# Reshaping a nanobody against ribonuclease VapC9

Our target was ribonuclease VapC9 from Archaeoglobus fulgidus: MEADRGRNNKVRCAVVDTNVLMYVYLNKADVVGQLREFGFSRFLITASVKRELEKLEMSLRGKEKVAARFALKLLEHFEVVETESEGDPSLIEAAEKYGCILITNDKELKRKAKQRGIPVGYLKEDKRVFVELLD

We started from this nanobody, numbered straight along its chain: QVQLQESGGGLVQAGGSLRLSCAASERTDSSYYMGWYRQAPGKEREFVATISYSGGTDYADSVKGRFTISRDNAKNTVYLQMNSLKPEDTAVYYCAARRVVNLWITNYWGQGTQVTVSS

Computed backbone of the complex, before any changes:
């Protein structure tokens, strides 16, 4: 049973793949702003994927390193949630647990999310956010 | 609010079969994704199978080829046929409904039914 079902403040939430957030720097893609225009005001990342980005940032160079740093800065405004799974599977786990959509460009991750009734969004042309409706 | 009632759990020997049923208290139209999850003692609840209104399915790797999810939309009922059962399939099985309307997602859970597979 969901313990907090008595609260009436439903907000649209999104779990955002960090690879998508890197395009905020790399291609001036205002991902969070576009999602807010779609009515999303709650943004989540898993602790596992955040840790992976932190490690990746340390090994990157040049503009990709700056992009990773920028993405990490954006994540300071995200809710960080714990999951049993790690990596990309943790993003689906979080989206299921918190009732969020998933934003990712990974084709296999999108397919698995849709099969479970998790709406997906993605970054088209590395800049514009599109959100797919199920059915 | 949809309510979900599972049935069909029980004790079965390894290699045996069980069929779980999940009745929904109201119509589950095309906005509902139905599924089965399970929770073994000391473990987190894990995905087993899902089915969309149109019949599209997905399965956890651990049950693929042995379990079959099906849906009778007229009866608002979802089934899980479990064949070739193994002791590691022992768990409480939960029916789940995920309602998705205009990107609003609401998850509903049943109370669970115990499945015990003895060696």
């Amino acid at each position: 049973m969901e313990a907090d079902r008595g609260r009436n403040n439903k907000v649209r939430c999104a779990v955002v793949d960090t690879n998508v957030l890197m395009y905020v720097y790399l291609n001036k893609a205002d991902v969070v702003g576009q999602l807010r225009e779609f009515g999303f005001s709650r943004f989540l990342i898993t602790a596992s994927v955040k840790r992976e980005l932190e490690k990746l940032e340390m090994s990157l160079r040049g503009k990709e390193k700056v992009a990773a740093r920028f993405a990490l800065k954006l994540l300071e405004h995200f809710e960080v949630v714990e999951t049993e799974s790690e990596g990309d599977p943790s993003l689906i786990e979080a989206a299921e647990k918190y009732g969020c959509i998933l934003i990712t460009n990974d084709k296999e991750l999108k397919r698995k999310a849709k099969q479970r009734g998790i709406p997906v969004g993605y970054l088209k042309e590395d800049k514009r956010v599109f959100v797919e409706l199920l059915d | 609010q949809v309510q979900l009632q599972e049935s069909g759990g029980g004790l079965v020997q390894a290699g045996g079969s069980l069929r779980l049923s999940c009745a929904a208290s109201e119509r589950t139209d095309s906005s509902y994704y139905m599924g089965w999850y399970r929770q073994a003692p000391g473990k987190e609840r894990e995905f087993v199978a899902t089915i969309s209104y149109s019949g599209g399915t997905d399965y956890a790797d651990s049950v693929k080829g042995r379990f079959t999810i099906s849906r009778d939309n007229a009866k608002n009922t979802v089934y899980l046929q479990m064949n070739s059962l193994k002791p590691e399939d022992t768990a409480v099985y939960y029916c789940a409904a995920r309602r998705v309307v205009n990107l609003w997602i609401t998850n509903y859970w049943g109370q669970g039914t115990q499945v015990t597979v003895s060696s």

Every structure and binding outcome here was computed rather than measured.

## CDR2 and CDR1, around the target's Q115 and R116

Let's begin with D58Y, in the binder's CDR2, where the aspartate rested against the target's Q115. With this swap, affinity was expected to stay roughly put. The tyrosine leaned on the same glutamine, while the binder's Y33 and T50 lost touch with the target's R116. The ring apparently offered no net benefit, and we stayed with the starting design.

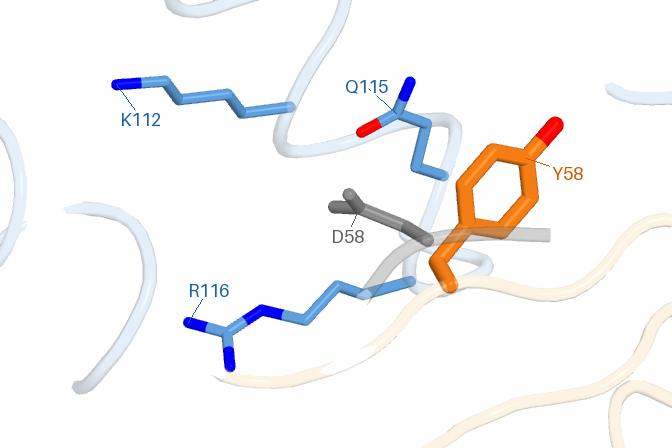
D58Y near the target's K112, Q115 and R116, with the old side chain gray, the new one orange and target residues blue. The close-ups each come from a single predicted structure, whose polar contacts are dashed; a bond that most other predictions lack is treated as absent in the text.

Over in CDR1, Y33F removed the hydroxyl from a tyrosine lying against the target's R116, G117 and L134. According to the structural model, binding was essentially unaffected. Phenylalanine still reached G117 and L134, and the binder's S52 gained a hydrogen bond to the target's D135. The hydroxyl seemed dispensable, but the swap was not kept.

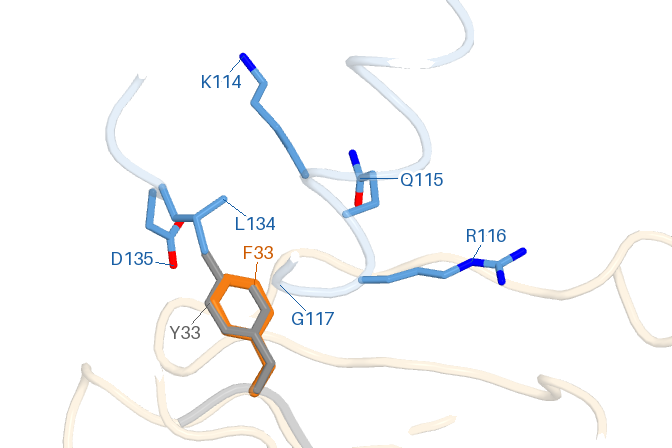
Y33F beside the target's R116, G117, L134 and D135.

## CDR3, from the target's E96 to R12

Now consider R98E, a charge reversal in CDR3. The arginine formed a salt bridge with the target's E96, touched G117 and hydrogen-bonded to the backbone of R116. After the swap, predicted affinity was far lower, and the nanobody could no longer be placed reliably. Glutamate presumably brought repulsion from E96 in place of attraction, and it could not donate that hydrogen bond. R98 stayed.

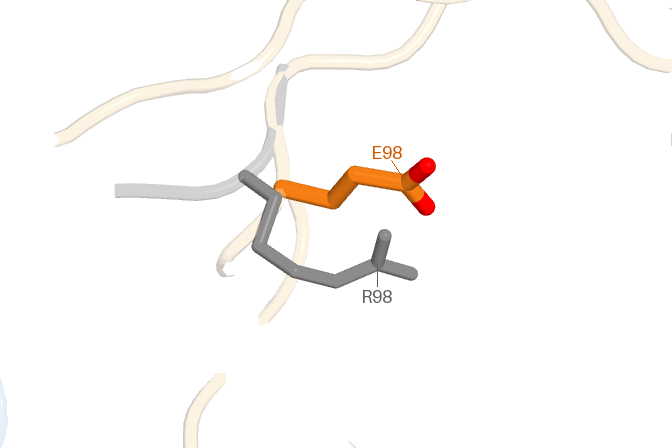
R98E, with the old binder superimposed on the new pose.

Further along the loop, W104F changed a tryptophan that lay across the target's K10, V11 and R12. With phenylalanine there, affinity was expected to increase. The smaller ring covered the same residues, and the binder's neighboring L103 now reached R12. Perhaps less bulk let the loop settle more comfortably. This candidate became the best design so far.

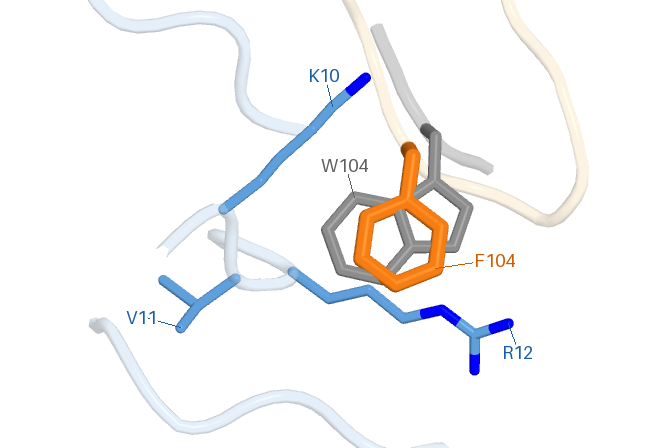
W104F alongside the target's K10, V11 and R12.

On top of that came V100T/N102G. The binder's valine sat against the target's P119 and L134, while its asparagine made a backbone hydrogen bond to the target's R12. In the model, the pair increased binding, and both swaps were carried forward.

Threonine is shaped much like valine, and it preserved those contacts while adding a hydrogen bond to the backbone of the target's G117. Glycine only grazed the target's P119 and L133, and the binder's L103 traded R12 for L133. The new bond may have helped, or glycine's backbone freedom, but this candidate could not separate them.

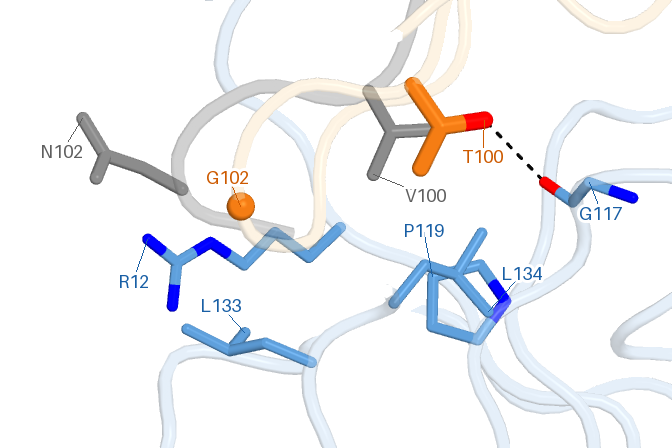
V100T/N102G among the target's R12, G117, P119, L133 and L134.

## CDR2 and the middle of CDR3

T50Y/F104Q altered both loops. The binder's T50 had been touching the target's R116, and its F104 the target's R12. After these swaps, predicted affinity was about the same. Tyrosine stayed against R116, whereas glutamine made only glancing contact with the target's D4 and K10. Both swaps could have been neutral, or their effects could have cancelled. Neither was kept.

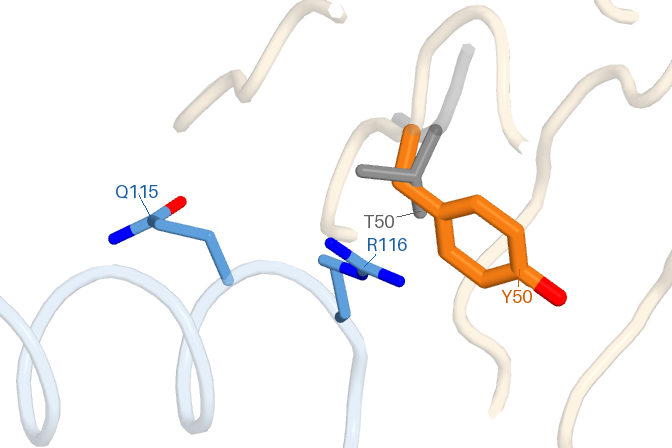
T50Y next to the target's Q115 and R116.

Within CDR2, G56N/D58W replaced a glycine whose backbone hydrogen-bonded to the target's Q115, and an aspartate that by now formed a salt bridge with the target's R116. With both changed, affinity was expected to fall sharply. No dependable bound arrangement emerged, and the pair was dropped. Losing the salt bridge or crowding the surface with tryptophan could have been responsible. Remember, though, that tyrosine had been tolerated at 58 in the starting design, and that the asparagine might have contributed.

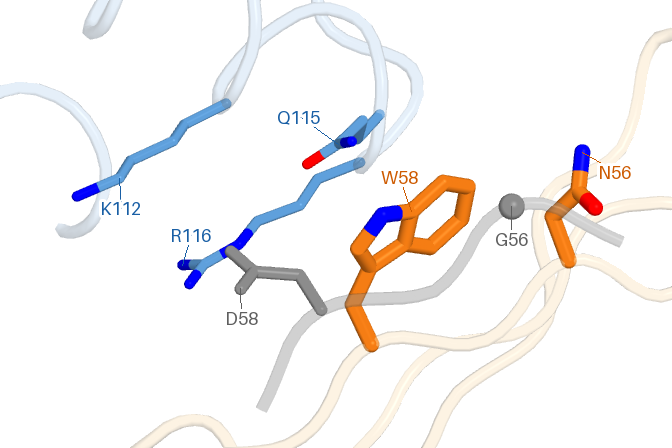
G56N/D58W with the target's K112, Q115 and R116.

Back in CDR3, L103A shortened a leucine nestled among the target's F40, P119, V131 and L133. The model indicated that this decreased binding. Of that hydrophobic patch, alanine reached only F40. Burying nonpolar surface generally favors association, and a methyl group was probably too short to cover the patch. We kept leucine.

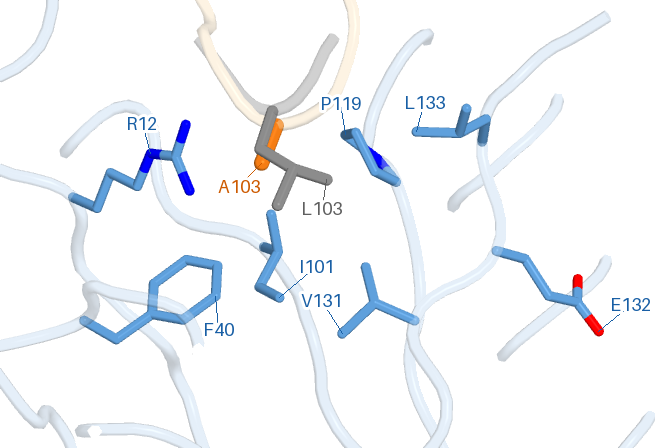
L103A with target residues including F40, P119, V131 and L133.

Then came G56S alone, at the CDR2 glycine whose backbone bonded to the target's Q115. Afterward, computed affinity was much as before. Serine also hydrogen-bonded to Q115, so one polar contact had apparently replaced a comparable one. The best design so far retained its glycine.

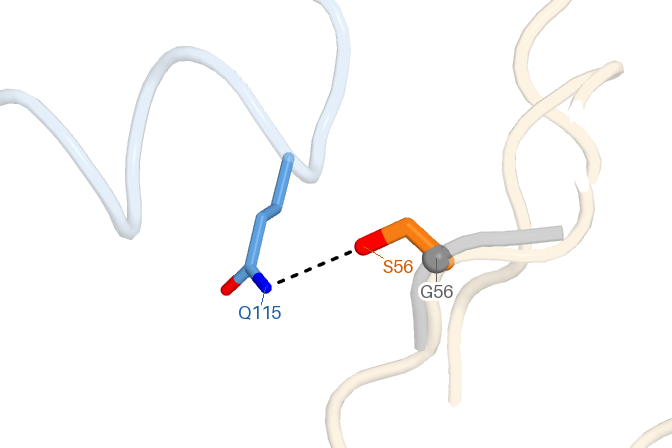
G56S beside the target's Q115.

## CDR1 together with the other loops

Y33W/R98W put tryptophans into CDR1 and CDR3. The binder's Y33 had been contacting the target's Q115, R116, G117 and L134. Its R98 held the salt bridge to the target's E96, bonded to the backbone of R116 and lay against G117 and I118. With these swaps, affinity was expected to drop steeply.

The model found no trustworthy placement, and the candidate was set aside. Losing arginine was a plausible cause, given R98E, although extra bulk at 33 could also have interfered.

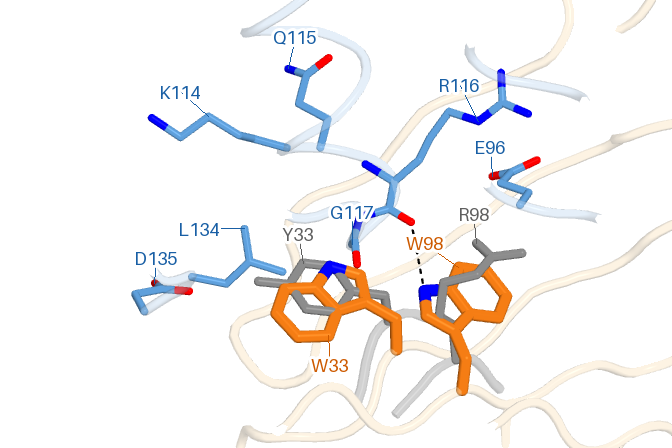
Y33W/R98W with the target's E96, Q115, R116, G117 and L134.

M34L/G56S combined a swap at a CDR1 methionine, which had no consistent contact with the target, with one at the glycine bonded to the target's Q115. According to the model, binding hardly changed. Leucine likewise made no lasting contact, and this time serine merely brushed Q115. Together with G56S alone, that suggested the hydrogen bond from 56 mattered little. Neither swap went forward.

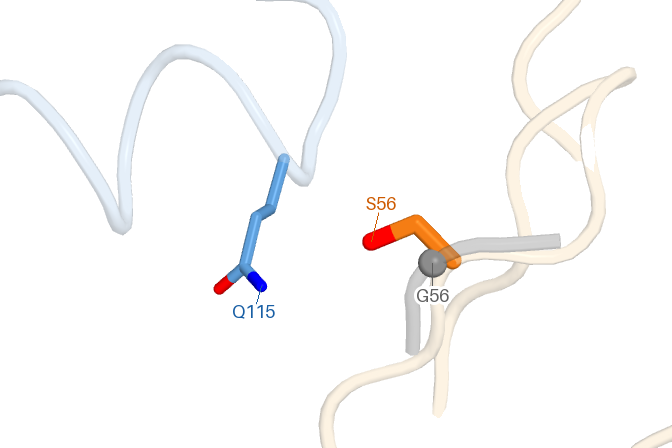
The G56S swap of this pair, near the target's Q115.

## CDR3, facing the target's K10, R12 and E96

F104D put a negative charge where the binder's phenylalanine leaned on the target's R12. After this swap, predicted affinity was higher. Aspartate formed a salt bridge with R12, and next door the binder's I105 gained a backbone hydrogen bond to the target's K10 and contact with I101. A small acid probably suited this basic stretch better than either aromatic ring had. This became the best design so far.

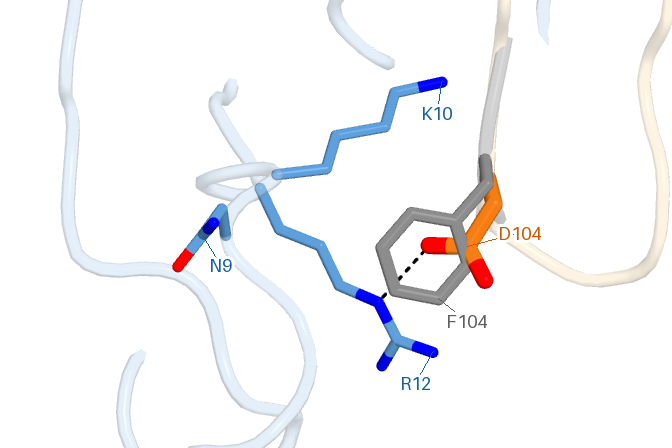
F104D alongside the target's N9, K10 and R12.

G102N/D104F brought back earlier residues, replacing the glycine that skimmed the target's P119 and L133 and the aspartate paired with its R12. In that event, affinity was expected to decrease greatly.

Asparagine regained its backbone bond to R12, and phenylalanine again covered the target's K10, V11 and R12. But the salt bridge from 104 vanished, as did the bond from the binder's T100 to the target's G117. Those losses probably outweighed the restored contacts, though neither swap could take the blame alone. We kept G102 and D104.

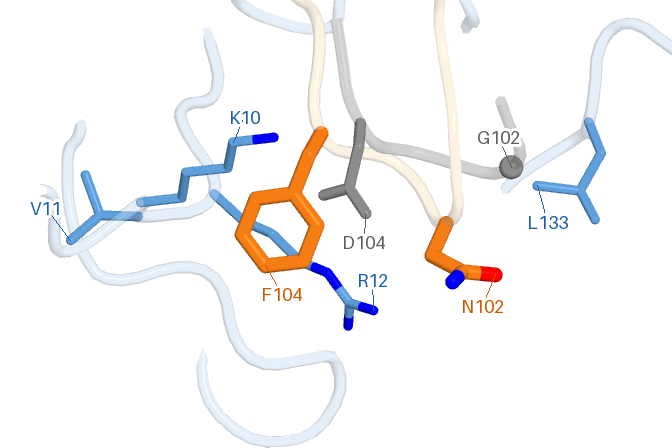
G102N/D104F with the target's K10, V11, R12 and L133.

N107D exchanged an amide for an acid where the binder hydrogen-bonded to the backbone of the target's E96. The model predicted a large decrease in binding. Aspartate lost that bond and only skirted the target's R5, G6 and N8, while the binder's R98 stopped packing against E96. Why would such a similar shape fare so differently? Asparagine can donate a hydrogen bond to a backbone carbonyl, whereas charged aspartate cannot, and E96 may also have repelled it. N107 stayed.

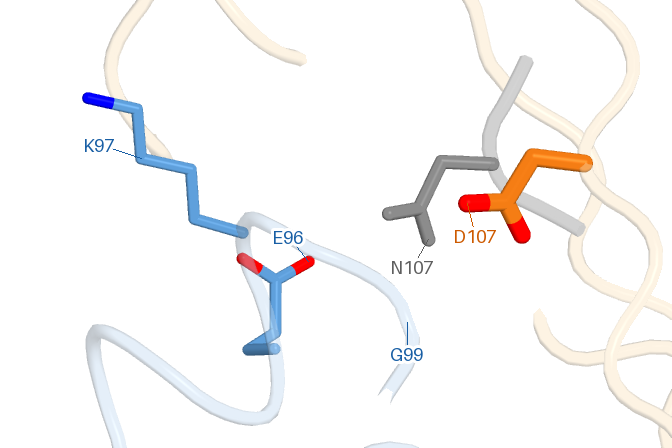
N107D with the target's E96, K97 and G99.

R98L/T106D replaced the arginine paired with the target's E96, along with a threonine in faint contact with the target's K10. After these swaps, computed affinity was far lower. No convincing complex emerged, so there were no new contacts to interpret, and the pair was dropped. Leucine could supply neither arginine's charge nor its hydrogen bonds, an explanation consistent with every replacement at 98, although T106D was never tested alone.

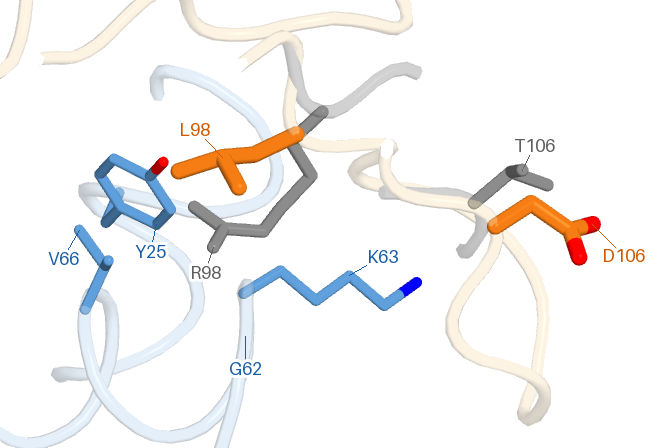
R98L/T106D with the target's Y25, G62, K63 and V66, the old binder superimposed on the new pose.

## The whole interface

The overall best design carried V100T/N102G/W104D, all in CDR3. It was predicted to bind far better than the start, with moderate confidence in the modelled interface.

Here is its sequence: QVQLQESGGGLVQAGGSLRLSCAASERTDSSYYMGWYRQAPGKEREFVATISYSGGTDYADSVKGRFTISRDNAKNTVYLQMNSLKPEDTAVYYCAARRTVGLDITNYWGQGTQVTVSS

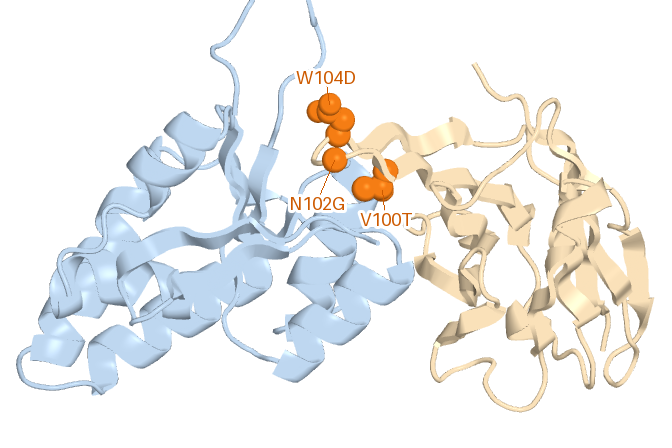
The final complex, with the target pale blue, the binder pale orange and the side chains that differ from the start as orange spheres.

So what did VapC9 want from a binder? Around its E96, the predictions favored a positive charge and hydrogen-bond donors, supplied by the binder's R98 and N107. Its patch at F40, V131 and L133 favored leucine's nonpolar reach at binder position 103, and its R12 favored a small acid at 104. Threonine at 100 and glycine at 102 were favored as a pair. The binder's Y37, E44, F47 and I105 also made contacts, but were never varied.

The predictions tolerated phenylalanine at 33 and serine at 56 without rewarding them. They argued against replacing R98, trimming L103 to alanine, putting an acid at 107, or making the paired swaps G56N/D58W or G102N/D104F. Above all, they favored matching each charge to its surroundings: an acid facing the target's R12, and a base facing its E96.